Side-chain replacements in a minibinder against a Gate domain protein

A single glutamate stands out among the mostly hydrophobic helices of this site on the target, a nucleoside transporter/FeoB GTPase Gate domain-containing protein from Bacillota. All structures and binding effects here were computed, not measured.

Target sequence: MVTTDTFKRGFYKGITTFFELSKILVPVYIGVQLLSISGILNIIADFCTPIMSVFGLPGEASLVLILGYFSGGYAALGAMAVIKLTGVQITTLAIMVSIAHSLITEGAVIRKLGVSTMTSITLRLLFSFVMGFLYNFIFG

Starting 93-residue minibinder: HPGVKIFKKLLLNYGKFQKKYFEKIIKKIKKLNVKGKTPEGAEIFAVVEESIQYTLALLIAVVEADDDDDEDLEEMIEELEEILEELEEEEDN

Predicted structure:
């Protein structure tokens, strides 16, 4: 009895999840490719190279952190798909984004409860940097 | 590598900070009687649940990657899972 309706609901959930992910991943992938082709990514990378080197990351990886911190984990994933990275570099970025993702959106939503979010945002960002540095120091 | 112990200790402290933050949020959700069925309430629950899940995913990944048992990190995982369950129960309320 439950099998047919359960299977249909699972199938629809799988399809809707795929489309929701595509709404973020595809535009980000295209956008990063356009930045790369236009030469703008190189300018961003050159500017960010000194900071990114602290984490063992190429300058281009700055875009992954920017998108993760300000847009979300899925946007960061989209950018990572375009940029060539080692396993250690991917893991460093994953740790950093996992700690401090979607800072603006989360801050805005939680502030509706009257909970202060400035301290949390600041500490998460600082901890993200510390853990990213430490991971690369240990395994890089 | 001795740095691994430092990494795990800092991660545990992050978990403790996040636990206190999530507990404060749940207390406010209850005080303001936020309803999961309203559009605004659903957004609040979704954002908080996502944050707990990211924290859990990181802790679980570290515990599974390390050969040594880490009772403190495993306990933190259990505590955050309990908080997530409490939040889900409140959402259905």
């Amino acid at each position: 009895m439950v099998t047919t309706d359960t299977f249909k609901r699972g199938f629809y959930k799988g399809i809707t999840t795929f489309f929701e992910l595509s709404k973020i991943l595809v535009p980000v992938y295209i956008g990063v490719q356009l930045l790369s082709i236009s030469g703008i990514l190189n300018i961003i990378a050159d500017f960010c190279t000194p900071i990114m080197s602290v984490f063992g990351l190429p300058g281009e990886a700055s875009l992954v952190l920017i998108l993760g911190y300000f847009s979300g984990g899925y946007a960061a994933l989209g950018a990572m798909a375009v940029i060539k990275l080692t396993g250690v570099q991917i893991t460093t970025l994953a740790i950093m984004v996992s700690i401090a993702h979607s800072l603006i959106t989360e801050g805005a939503v939680i502030r509706k409860l009257g909970v202060s979010t400035m301290t949390s945002i600041t500490l998460r960002l600082l901890f993200s940097f510390v853990m990213g540095f430490l991971y690369n120091f240990i395994f890089g | 590598h001795p740095g691994v112990k430092i990494f795990k200790k800092l991660l545990l402290n992050y978990g403790k900070f996040q636990k206190k933050y999530f507990e404060k949020i749940i207390k406010k959700i209850k005080k303001l009687n936020v309803k999961g069925k309203t559009p605004e309430g659903a957004e609040i629950f979704a954002v908080v649940e996502e944050s707990i899940q990211y924290t859990l995913a990181l802790l679980i990944a570290v515990v599974e990657a390390d050969d040594d048992d880490d009772e403190d990190l495993e306990e933190m995982i259990e505590e955050l899972e309990e908080i997530l369950e409490e939040l889900e129960e409140e959402e259905d309320n």

Each round modified the working design, the best binder up to that point, and replacements were carried forward only where stated.

Round 1 changed binder phenylalanine 7 to tryptophan and tyrosine 21 to glutamine, both in the first helix. Phe7 had rested against target Ile95, Met131, Leu134 and Tyr135, and Tyr21 against target Ser120. When the pair was introduced, predicted binding held steady. The larger ring added target Ile138 and a hydrogen bond to the Met131 backbone, while Gln21 made no lasting contact, so a gain may have offset a loss.

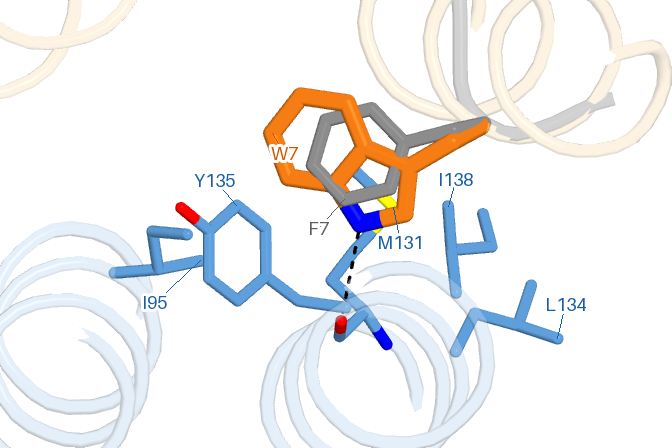
Phenylalanine 7 (gray) to tryptophan (orange), with target Ile95, Met131, Leu134, Tyr135 and Ile138 in blue. These views use one predicted model apiece and draw its polar contacts as dashes; only those that persist from model to model count as bonds in the text.

Round 2 changed binder tyrosine 14 to valine. The tyrosine had touched target Ile99 and Phe127 and hydrogen-bonded to the Ile99 backbone. Should valine be adopted, the prediction ran, the target would be held equally tightly. Valine kept only Phe127, suggesting that the hydrogen bond was dispensable.

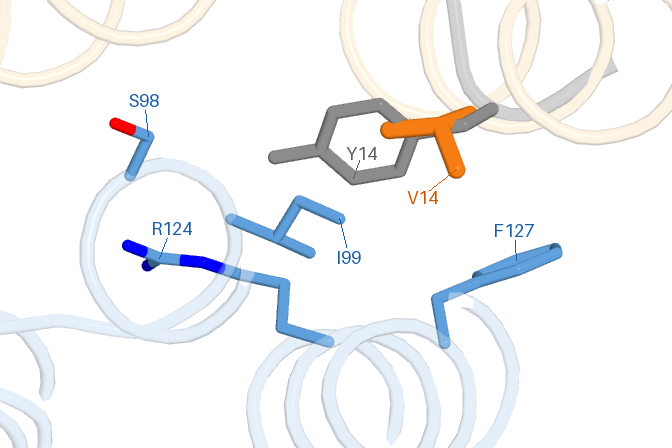
Tyrosine 14 to valine, with target Ile99 and Phe127.

Round 3 changed binder phenylalanine 7 to valine and, in the second helix, leucine 58 to phenylalanine. Phe7 had covered the patch around target Met131, and Leu58 had met target Ile99. With both in place, the modelled target was engaged far worse than by the working design. Val7 retained only Met131, Phe58 reached target Ile95, Ile99 and Met131, and neighboring binder contacts shifted. Lost bulk at 7 or crowding at 58 could have been responsible.

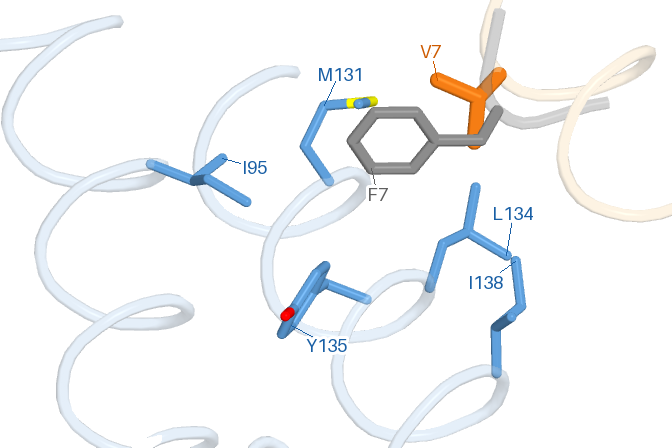
Phenylalanine 7 to valine, with target Ile95, Met131, Leu134 and Tyr135.

Round 4 changed binder lysine 28, which lay against target Val115, to glutamate. Versus the working design, this variant was predicted to be an equally good binder. Glutamate kept the contact, which probably depended on the side chain's carbon stem more than its charge.

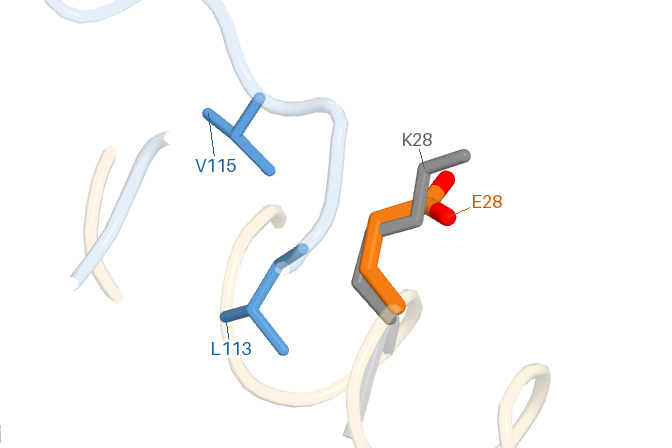
Lysine 28 to glutamate, with target Leu113 and Val115.

Round 5 changed binder valine 34, a loop residue that grazed target Leu113, to tyrosine. With tyrosine in place, computed binding stayed level. The ring settled on Leu113, but binder Val47 lost target Ile110, perhaps an even trade.

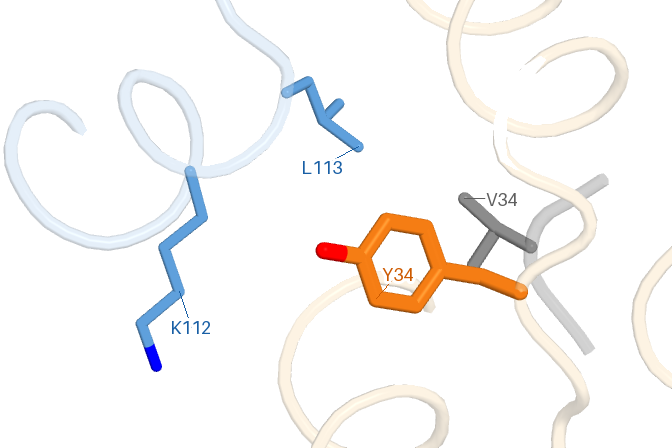
Valine 34 to tyrosine, with target Lys112 and Leu113.

Round 6 changed binder leucine 10, seated against target Phe127 and Met131, to proline. Swapping in proline was predicted to leave a weaker binder. Pro10 only brushed Phe127, and binder Tyr14 lost its hold on target Ile99, although contacts formed nearer the binder's N terminus. Proline lacks a backbone amide hydrogen, so it probably distorted the first helix as well as removing packing.

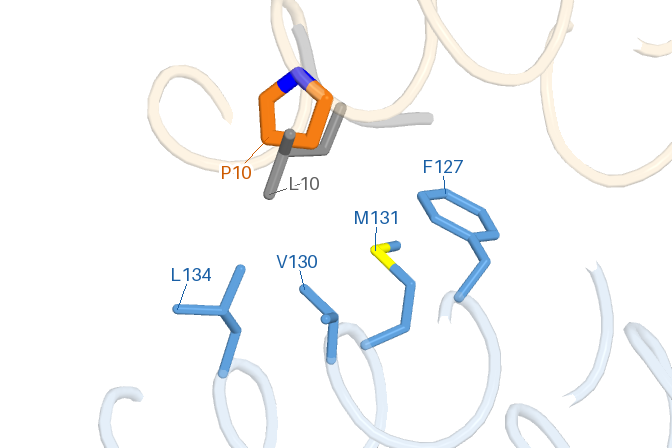
Leucine 10 to proline, with target Phe127 and Met131.

Round 7 changed binder valine 48, a second-helix residue just within reach of target Ile110, to isoleucine. When isoleucine was introduced, modelled binding stayed about the same. The longer side chain met Ile110 as binder Val47 let go of it, apparently just relocating the contact.

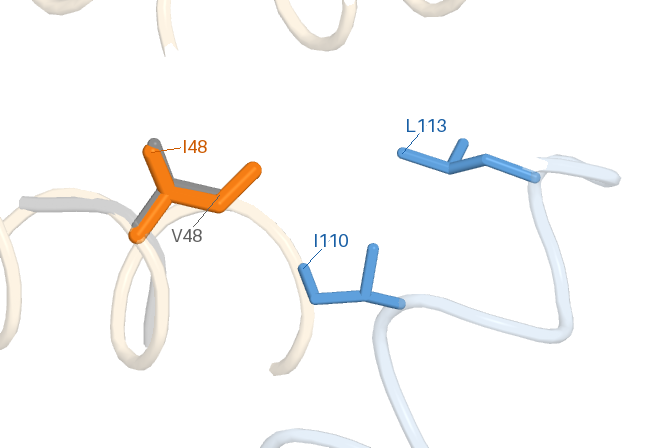
Valine 48 to isoleucine, with target Ile110 and Leu113.

Round 8 changed binder leucine 32, which leaned on target Leu113 from late in the first helix, to valine. Were valine adopted, the target was expected to be held just as tightly. Val32 made no persistent contact, but binder Lys28 picked up Leu113 and may have compensated.

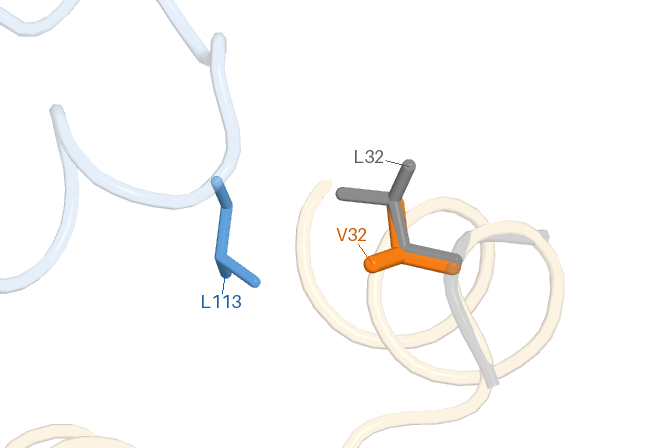
Leucine 32 to valine, with target Leu113.

Round 9 changed binder tyrosine 54, which spanned target Ser98 and His101 from the second helix, to histidine. With histidine in place, predicted engagement of the target was worse than with the working design. His54 kept only His101, while binder Tyr14 and Val48 gained target Arg124 and Ile110, respectively. The smaller, more polar ring probably covered this spot less well.

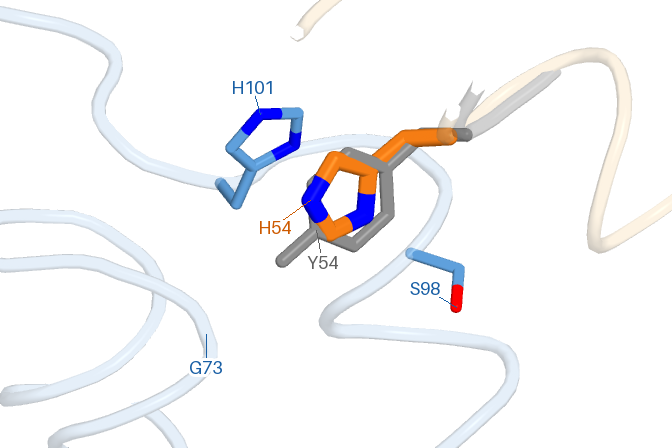
Tyrosine 54 to histidine, with target Gly73, Ser98 and His101.

Round 10 changed binder leucine 10 to valine, again at the contact with target Phe127 and Met131. Versus the working design, this variant was predicted to be the stronger binder, and it was carried forward. Val10 kept both partners and added target Val130 and Leu134. Binder Ile6 also gained Leu134, and binder Asn13 and Phe17 gained Phe127. A compact side chain that, unlike proline, preserved backbone hydrogen bonding may have let the helix sit closer.

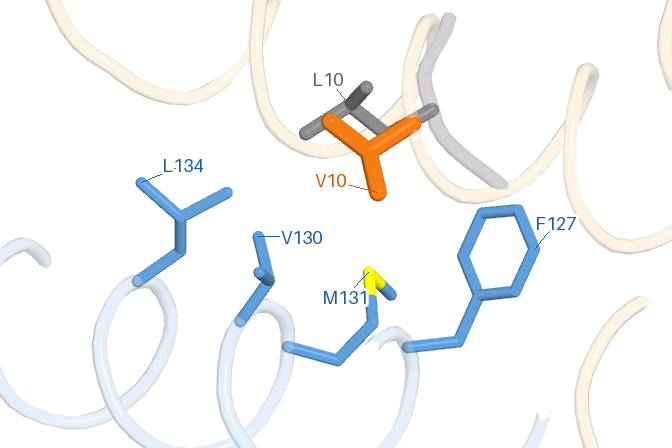
Leucine 10 to valine, with target Phe127, Val130, Met131 and Leu134.

Round 11 changed binder phenylalanine 7 to leucine and leucine 32 to phenylalanine. Phe7 by then touched target Ile138 alongside its original partners, and Leu32 touched target Leu113. With both replacements in place, predicted binding stayed level. Leu7 kept target Met131, Tyr135 and Ile138 but lost Ile95 and Leu134, while Phe32 stayed on Leu113. Leucine may have been large enough, though compensation by Phe32 could not be excluded.

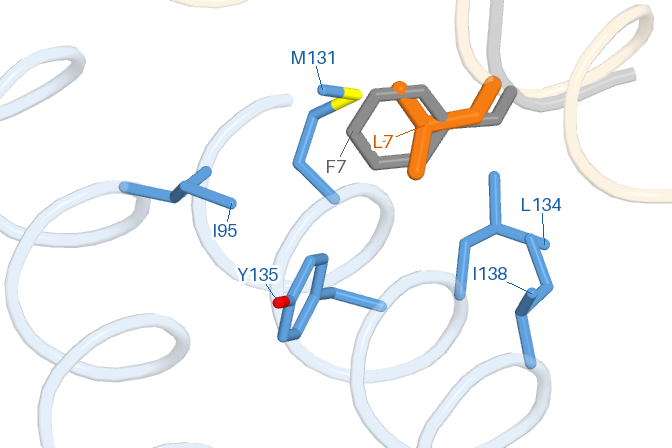
Phenylalanine 7 to leucine, with target Met131, Tyr135 and Ile138.

Round 12 changed binder leucine 32, still against target Leu113, to glutamine. Swapping in glutamine left an equally good binder in the prediction. Gln32 kept the contact and hydrogen-bonded to the Leu113 backbone, while binder Glu50 lost target His101. The new bond may have only repaid the cost of stripping water from the amide.

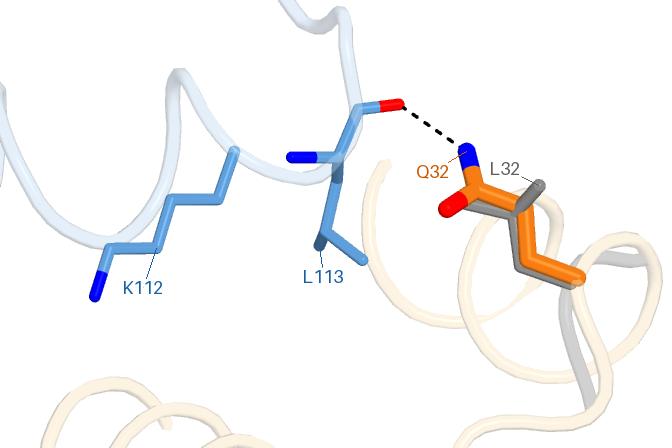
Leucine 32 to glutamine, with target Lys112 and Leu113.

Round 13 changed binder glycine 3 to phenylalanine and tyrosine 14 to alanine. Gly3 had scarcely reached target Ile138, whereas Tyr14 had bridged target Ile99 and Phe127. When these were introduced, computed binding declined. Phe3 met target Phe137 and Ile138, and Ala14 kept only Phe127. Valine had been tolerated at 14 with that same contact, so either alanine was too small in this design or the new ring at 3 carried a cost.

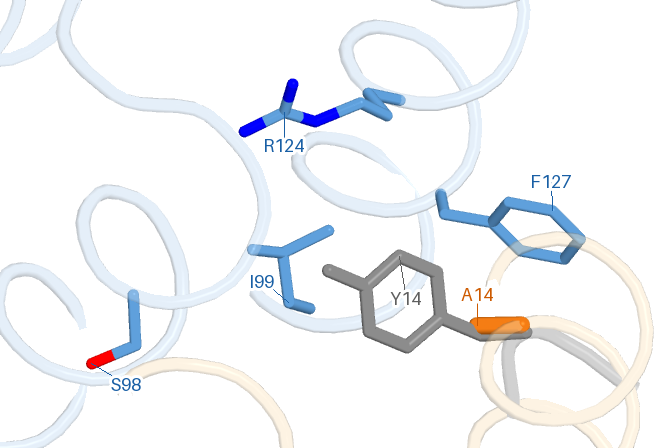
Tyrosine 14 to alanine, with target Ile99 and Phe127.

Round 14 changed binder tyrosine 14 to phenylalanine and serine 51 to asparagine. Tyr14 still bridged target Ile99 and Phe127. Ser51, in the second helix, had begun hydrogen-bonded to the target's glutamate, Glu106, but now only skimmed it and His101. Were both adopted, the target was predicted to be held more tightly, so they entered the working design. Phe14 kept its packing without the backbone hydrogen bond, and binder Asn51 and Tyr21 both hydrogen-bonded to Glu106. Better pairing of that carboxylate and a more hydrophobic ring at 14 were both plausible causes, as neither replacement was tried alone.

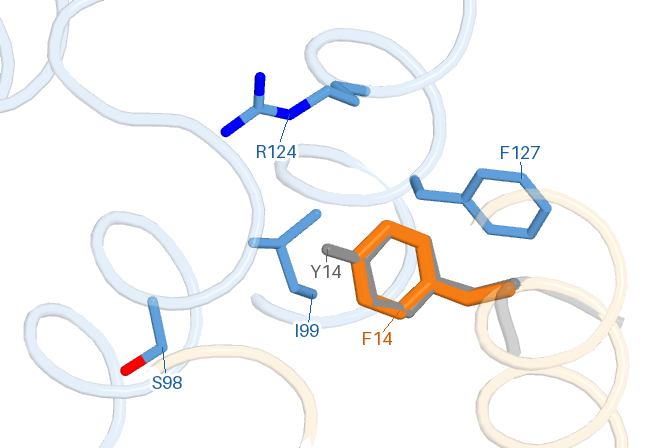
Tyrosine 14 to phenylalanine, with target Ile99 and Phe127.

Round 15 changed binder leucine 32 to glutamine and lysine 37 to serine. Leu32 had touched target Leu113, and Lys37, in a loop, had no regular target partner. With both in place, the modelled target was engaged as well as by the working design. Gln32 again bonded to the Leu113 backbone and binder Lys28 reached Leu113, apparently adding little, while Ser37 stayed unengaged.

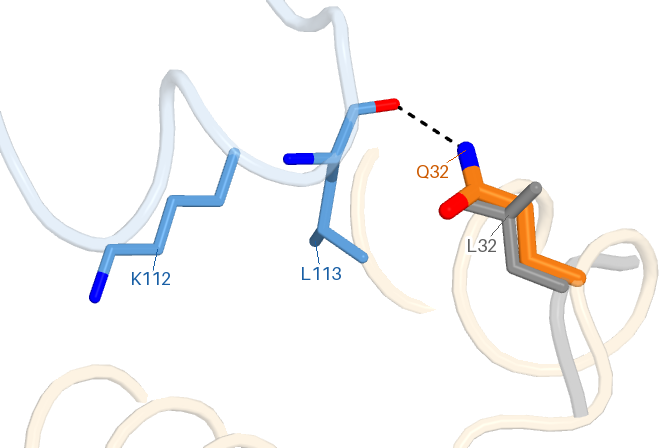
Leucine 32 to glutamine, with target Lys112 and Leu113.

Round 16 changed binder leucine 32, the neighbor of target Leu113, to glutamine alone. Versus the working design, it was predicted to bind about equally well. The packing and backbone hydrogen bond recurred, suggesting a position largely indifferent to polarity.

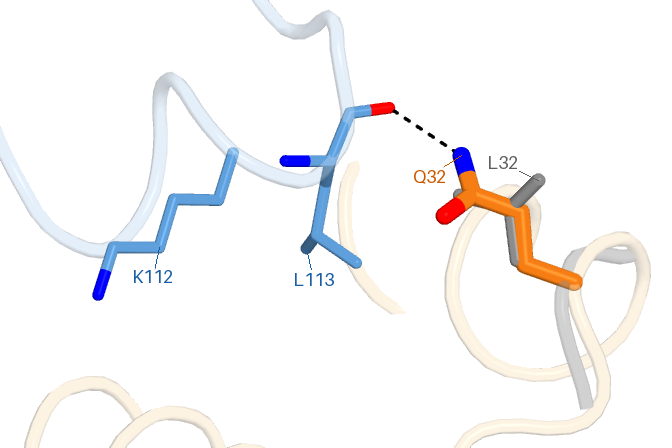
Leucine 32 to glutamine, beside target Lys112 and Leu113.

The best design overall came from round 14 and carried leucine 10 to valine, tyrosine 14 to phenylalanine and serine 51 to asparagine. It was predicted to bind far better than the start, with a confidently modelled interface.

Final sequence: HPGVKIFKKVLLNFGKFQKKYFEKIIKKIKKLNVKGKTPEGAEIFAVVEENIQYTLALLIAVVEADDDDDEDLEEMIEELEEILEELEEEEDN

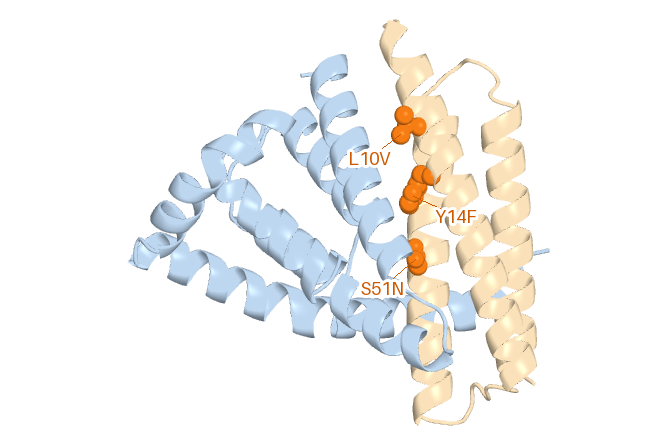
The final complex, with the target pale blue, the binder pale orange and the side chains that differ from the start as orange spheres.

The predictions favored a hydrophobic first helix lying close along target Phe127 through Ile138. That meant a large side chain at binder position 7, compact valine at 10 and phenylalanine at 14, supported by Phe17. Phe14 was favored in combination with Asn51, which joined binder Tyr21 in donating hydrogen bonds to target Glu106. Tyrosine was preferred to histidine at binder position 54, over target Ser98 and His101. Binder positions 28, 32, 34 and 48 tolerated changes without predicted gain. The changes to avoid were proline at 10, histidine at 54, phenylalanine at 3 with alanine at 14, and above all valine at 7 with phenylalanine at 58.